# Edits to a minibinder against CtsR

The target was the transcriptional regulator CtsR from Bacilli.

Target sequence: MSAKNTSDMIEEYLKKLLEATAEIEIKRSELAETFDVVPSQINYVIKTRFTLPRGYEVESKRGGGGYIKIVKIKYSNKHALLQELDEKIPLLLSEKIAKDIVQFLFEEELISYREGNFVLAMLSDSNFDSKDSDAFRSAMLKSFLRRLDREDEI

Starting binder sequence: SSSSSSSSAADEAYFSSIFGDFMDAFEDVMLATLRAARDDADDDDDGDDDDRRLIARKRRQLAEFRAAMRSFRRGEIDLDEAMRLFRRIMKM

Nothing here was measured; every structure and every outcome is a computed prediction.

1. The first design combined p.Ser7Tyr, p.Ile18Leu and p.Thr33Leu. The binder's Ser7 lay in a loop without a steady partner; on helix 1, Ile18 rested against target Phe118, Phe144 and Arg147, and Thr33 grazed target Asp132. Computed binding went up, and this became the working design. Leu18 kept the same partners, Tyr7 only brushed target Arg114 and Phe118, and Leu33 settled against target Asp132 and Phe136. Binder Met90 also reached target Phe128, while binder Phe26 lost both that residue and Met140. The added nonpolar contact at position 33 was a plausible source of the gain, although no edit was tested alone.

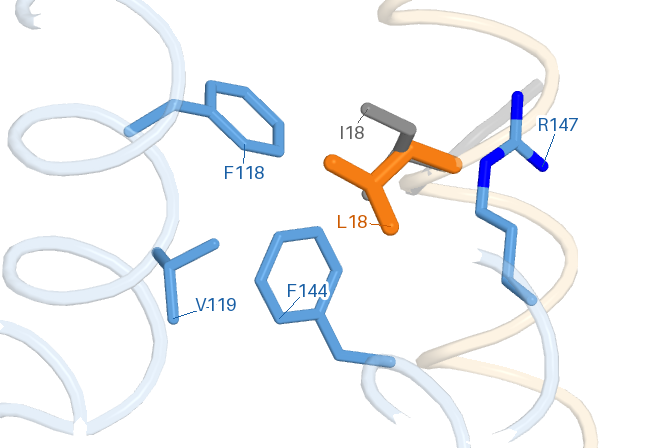
The p.Ile18Leu edit beside target Phe118, Val119, Phe144 and Arg147, with the old side chain gray, the new one orange and target residues blue. These views use one predicted model apiece and draw its polar contacts as dashes; the text goes by what most predictions agree on, which may be fewer bonds.

2. The edit p.Asp11Ser replaced a helix 1 carboxylate that formed a salt bridge with target Arg114. The design ranked about level with the working design, and the edit was not kept. Ser11 made only glancing contact with the arginine, while binder Ala25 gained contact with target Met140. The salt bridge seemed to contribute little, as often happens when water competes for both charges.

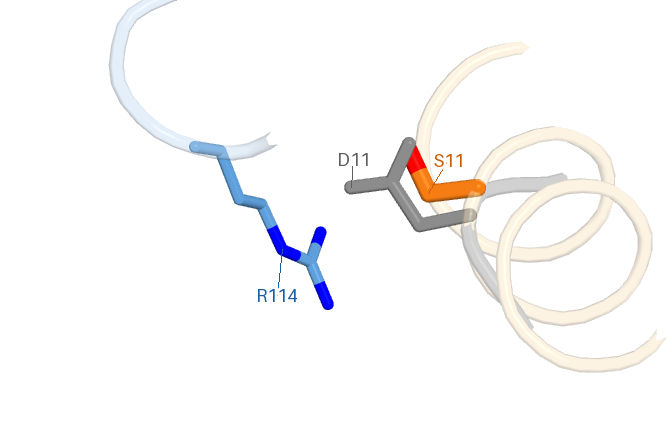
The p.Asp11Ser edit with target Arg114.

3. In p.Tyr7Trp, a larger ring replaced the loop tyrosine that brushed target Arg114 and Phe118. Predicted affinity was essentially unchanged, so Tyr7 stayed. Trp7 lay more fully against Phe118, and binder Phe26 took over from Met90 at target Phe128. Contact made from a loop may have repaid little more than the cost of holding that loop still.

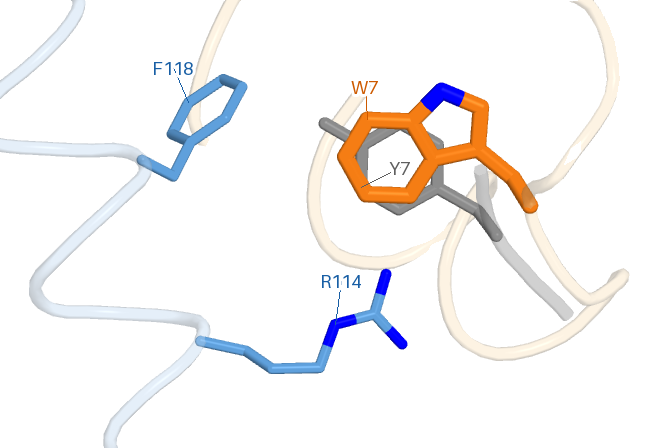
The p.Tyr7Trp edit near target Arg114 and Phe118.

4. The edit p.Phe22Trp enlarged a helix 1 residue nested among target Phe118, Val119, Met122, Met140 and Phe144. This design was predicted to bind more weakly and was set aside. Trp22 formed a hydrogen bond to the backbone of Met140 but lost Phe144. Among other shifts, binder Phe19 parted from target Phe118, and binder Phe86 from target Asn127. The indole was probably too bulky to enter this hydrophobic pocket without disturbing its neighbours.

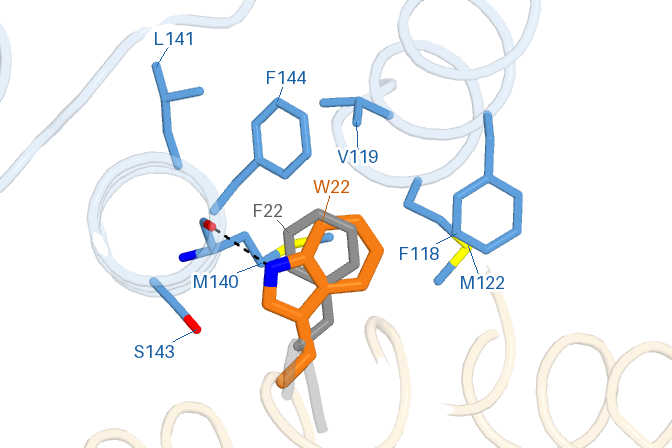
The p.Phe22Trp edit among target residues including Phe118, Val119, Met122, Met140 and Phe144.

5. One helical turn further along, p.Phe26Val removed a binder ring whose only steady partner was target Phe136. The result scored above the working design and took its place. Val26 touched both Phe136 and Met140 of the target, although binder Met83 lost target Met122 and a backbone hydrogen bond between binder Asp21 and target Ser143 disappeared. A compact nonpolar side chain apparently fitted between the helices more comfortably than the ring had.

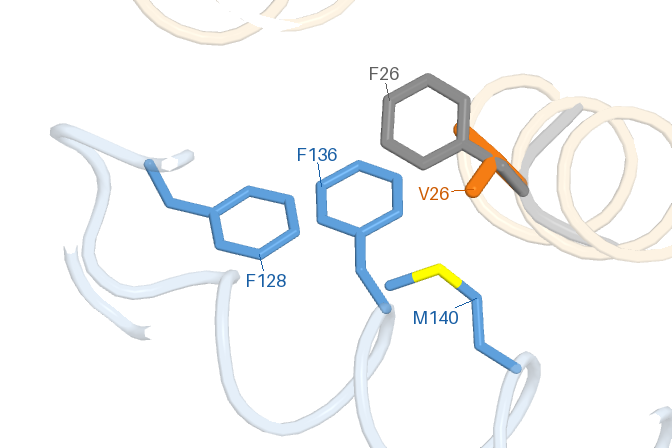
The p.Phe26Val edit with target Phe128, Phe136 and Met140.

6. This design carried p.Asp21Glu, p.Asp40Arg and p.Lys58Tyr. On helix 1, Asp21 formed salt bridges with target Arg147 and Arg150, and Asp40 had no steady partner; on helix 2, Lys58 paired with target Asp132. Computed binding hardly moved, and none of the edits was retained. Glu21 held a salt bridge to Arg147 alone, Arg40 stayed clear of the target, and Tyr58 formed a hydrogen bond to Asp132. One set of polar contacts appeared to have been exchanged for another of similar worth.

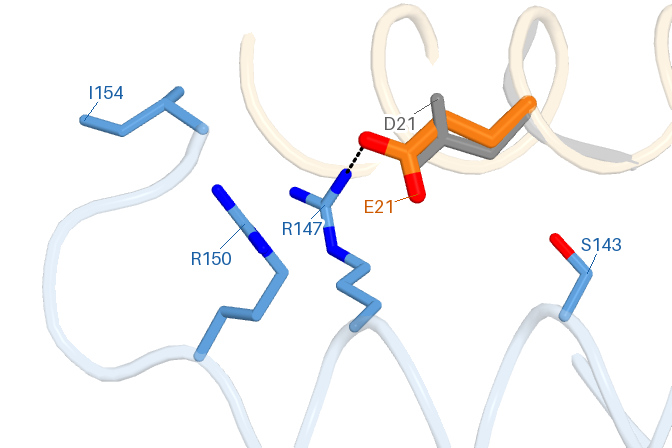
The p.Asp21Glu edit beside target Ser143, Arg147, Arg150 and Ile154.

7. The edits p.Asp11Glu, p.Phe22Leu and p.Glu64Leu came together. Binder Asp11 paired with target Arg114, Phe22 filled the hydrophobic pocket, and Glu64 on helix 2 made no lasting contact. The design scored about the same as the working design, which stood. Glu11 preserved the salt bridge and Leu64 remained off the interface. Leu22 touched only target Met122 and Met140, but binder Met83 regained Met122 and the backbone hydrogen bond between binder Asp21 and target Ser143 returned. These recoveries may have offset the loss of the ring.

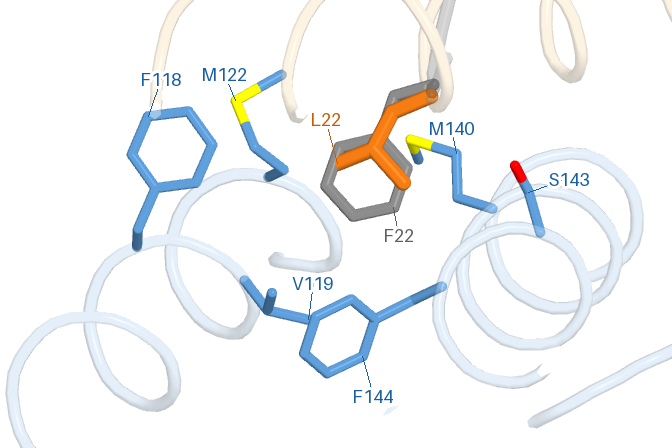
The p.Phe22Leu edit among target Phe118, Val119, Met122, Met140, Ser143 and Phe144.

8. Charges entered helix 1 through p.Tyr14Lys, p.Leu18Glu and p.Leu33Arg. Tyr14 had formed hydrogen bonds to target Glu115 and Glu151, Leu18 had lain against target Phe118, Phe144 and Arg147, and Leu33 against target Asp132 and Phe136. Predicted affinity was lower, and the edits were dropped. The binder shifted on the target: Lys14 found no steady partner, Glu18 turned to target Ser112 and Arg114, and Arg33 kept only Phe136. Binder Phe15 lost target Glu115 and Phe118, and binder Asp21 came near the like charge of Glu115. A carboxylate would be expected to suit the aromatic patch facing position 18 poorly, but the loss could not be assigned to one edit.

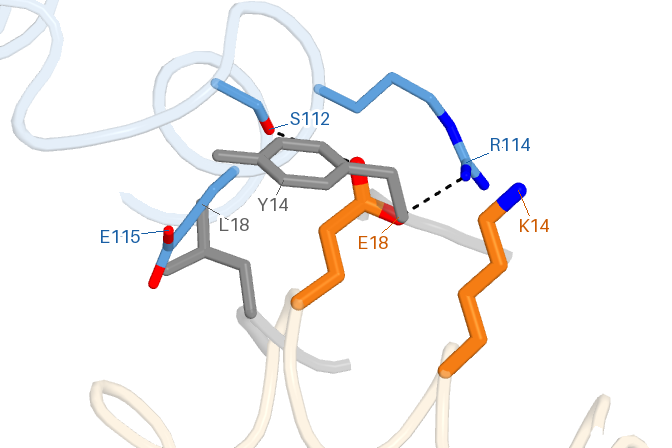
The p.Leu18Glu and p.Tyr14Lys edits with target Ser112, Arg114 and Glu115, the old binder overlaid on the new pose.

9. Near the binder's amino terminus, p.Ser2Leu altered a loop residue with no steady target contact. The ranking was much the same, and Ser2 was retained. Leu2 likewise found no partner, and a nonpolar side chain presumably offered nothing where it had no target surface to cover.

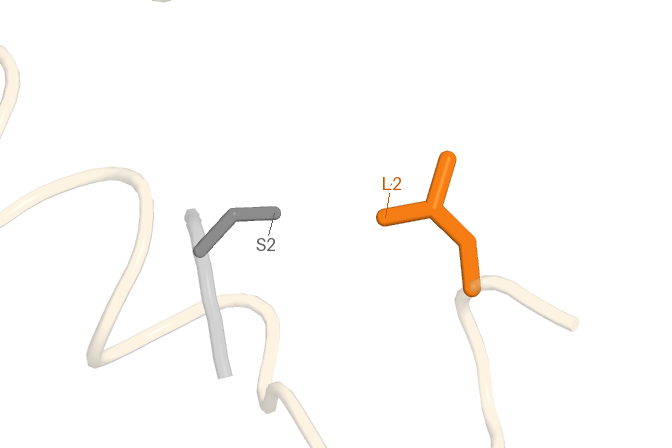
The p.Ser2Leu edit, with the old binder overlaid on the new pose and no target residue near enough to draw.

10. The design joined p.Leu18Met, p.Leu33Gln and p.Ile89Val. Leu18 contacted target Phe118, Phe144 and Arg147, Leu33 contacted target Asp132 and Phe136, and Ile89 on helix 3 had no steady partner. No appreciable change in computed binding followed, and the working design was kept. Met18 reproduced the leucine's contacts, Gln33 only skimmed the target, and Val89 stayed away from it. Position 18 seemed to accept several nonpolar shapes. The looser contact at position 33 had no evident cost, which cautioned against crediting Leu33 alone for design 1.

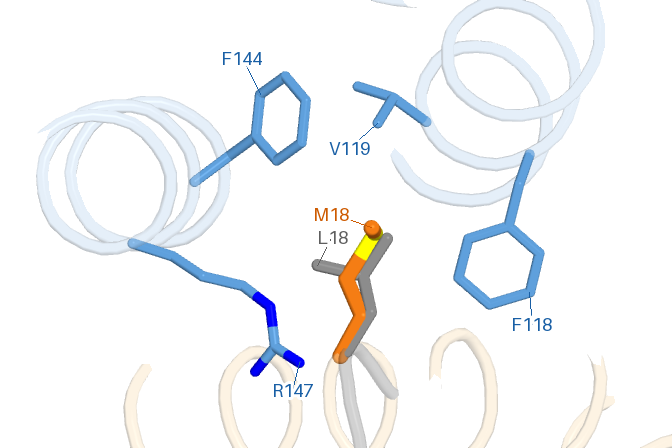
The p.Leu18Met edit beside target Phe118, Val119, Phe144 and Arg147.

11. Made alone, p.Asp21Glu lengthened the binder side chain that bridged target Arg147 and Arg150. The design was predicted to bind about as tightly as before and was not adopted. Glu21 lay along Arg147 and kept that salt bridge, while the link to Arg150 and a backbone hydrogen bond between binder Ser17 and Arg147 were lost. An acid paired with Arg147 appeared to serve at either length.

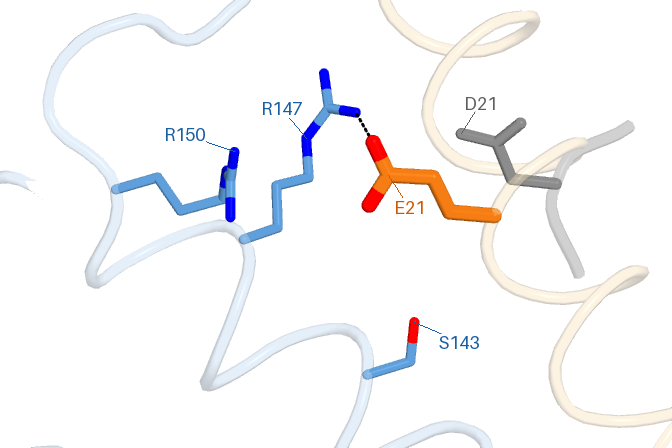
The p.Asp21Glu edit with target Ser143, Arg147 and Arg150.

12. Aromatic binder residues were exchanged in p.Tyr7Trp, p.Phe15Trp and p.Phe19Ile. Tyr7 by now had no steady contact; on helix 1, Phe15 lay against target Arg114, Glu115 and Phe118, and Phe19 against target Phe118 and Met122. The design ranked far lower and was discarded. Trp7 grazed Arg114, Trp15 kept the old partners, Ile19 no longer reached Met122, and binder Met83 moved from Phe118 to Met122. Because p.Tyr7Trp had been neutral in design 3, poorer fit at position 15, 19 or both was the likelier cause, though these modest contact changes did not explain the size of the fall.

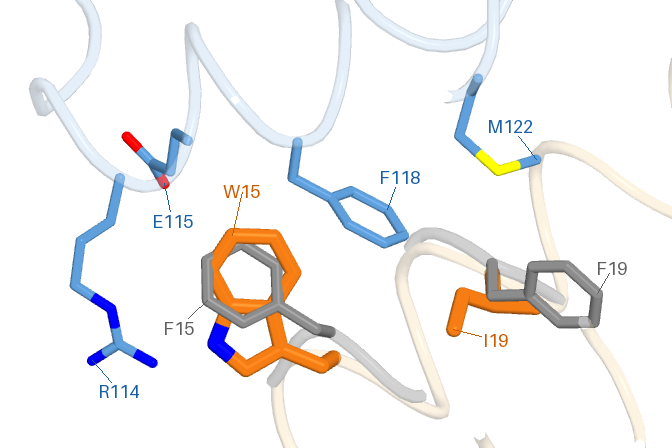
The p.Phe15Trp and p.Phe19Ile edits against target Arg114, Glu115, Phe118 and Met122.

13. The design combined p.Phe15Asp, p.Phe22Val and p.Leu79Tyr. All three original binder residues met target Phe118: Phe15 alongside target Arg114 and Glu115, Phe22 within the pocket, and Leu79 faintly from helix 3. Computed binding went down sharply, and the working design stayed. Asp15 formed a salt bridge with Arg114 but gave up the ring's packing, Val22 lost target Met122 and Met140, and Tyr79 leaned on Phe118. The new contacts probably could not replace the nonpolar surface removed from helix 1, although each edit's share remained unknown.

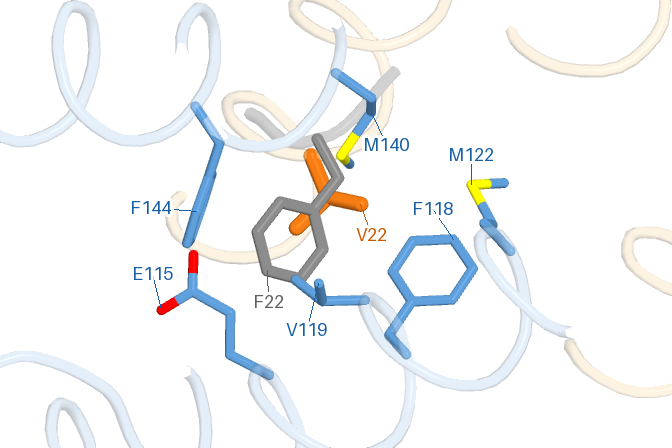
The p.Phe22Val edit among target Glu115, Phe118, Val119, Met122, Met140 and Phe144, the old binder overlaid on the new pose.

14. On its own, p.Lys58Tyr replaced the helix 2 lysine that formed a salt bridge with target Asp132. Predicted affinity stayed level, and the lysine was kept. Tyr58 formed a hydrogen bond to the same aspartate, suggesting, as in design 6, that a neutral donor served about as well as a positive charge.

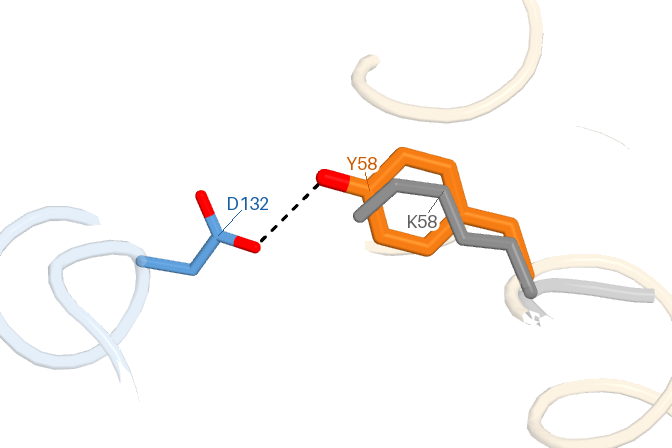
The p.Lys58Tyr edit with target Asp132.

15. The single edit p.Phe22Leu changed the binder residue enclosed by target Phe118, Val119, Met122, Met140 and Phe144. It scored on a par with the working design and was not carried forward. Leu22 held both methionines and Phe144, and the contacts regained elsewhere in design 7 returned again. The pocket thus seemed to accommodate leucine or phenylalanine about equally, and tryptophan less well.

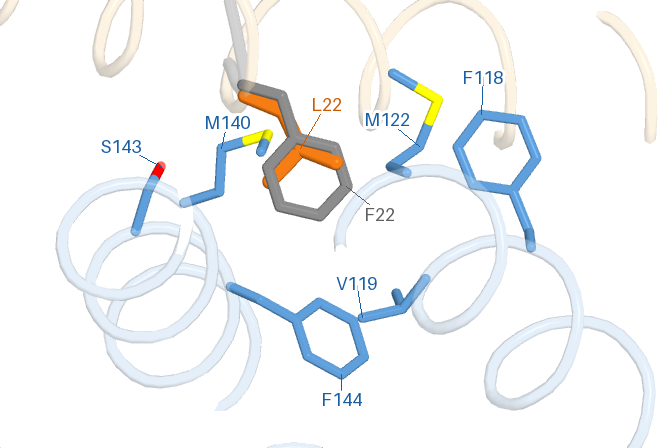
The p.Phe22Leu edit surrounded by target Phe118, Val119, Met122, Met140, Ser143 and Phe144.

The best design overall was design 5, which carried p.Ser7Tyr, p.Ile18Leu, p.Phe26Val and p.Thr33Leu. It ranked far higher than the starting binder, and its interface was predicted with confidence.

Final binder sequence: SSSSSSYSAADEAYFSSLFGDFMDAVEDVMLALLRAARDDADDDDDGDDDDRRLIARKRRQLAEFRAAMRSFRRGEIDLDEAMRLFRRIMKM

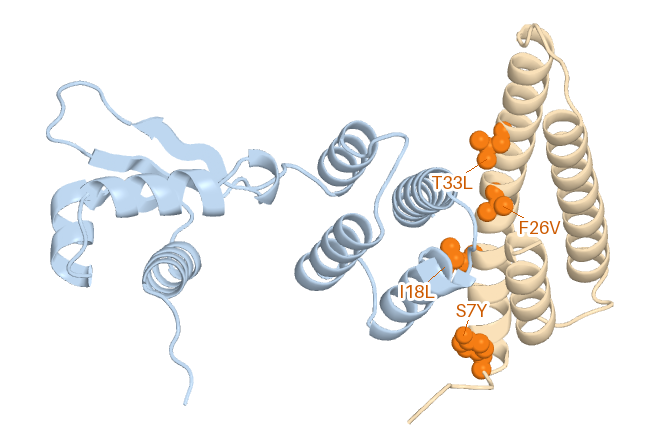
The whole final complex, with the target pale blue, the binder pale orange and the side chains that differ from the start as orange spheres.

The predictions favored a binder that laid a nonpolar face of helix 1 across target Phe118, Met122, Phe136, Met140 and Phe144. In the binder, this meant phenylalanine at 15 and 19, leucine or methionine at 18, phenylalanine or leucine at 22, and a compact valine at 26, the only edit shown to help by itself. Binder Val29, Met30 and Leu33 extended that face, while Phe86 and Met90 on helix 3 covered target Phe128.

The polar contacts were more forgiving. Binder position 21 took either acid opposite target Arg147, position 58 took lysine or tyrosine opposite target Asp132, and the salt bridge at position 11 was dispensable. Larger side chains in the amino-terminal loop brought no predicted gain when tried alone. The predictions disfavored tryptophan at 22, along with combinations that put charge into the nonpolar face or replaced Phe15 together with Phe19 or Phe22.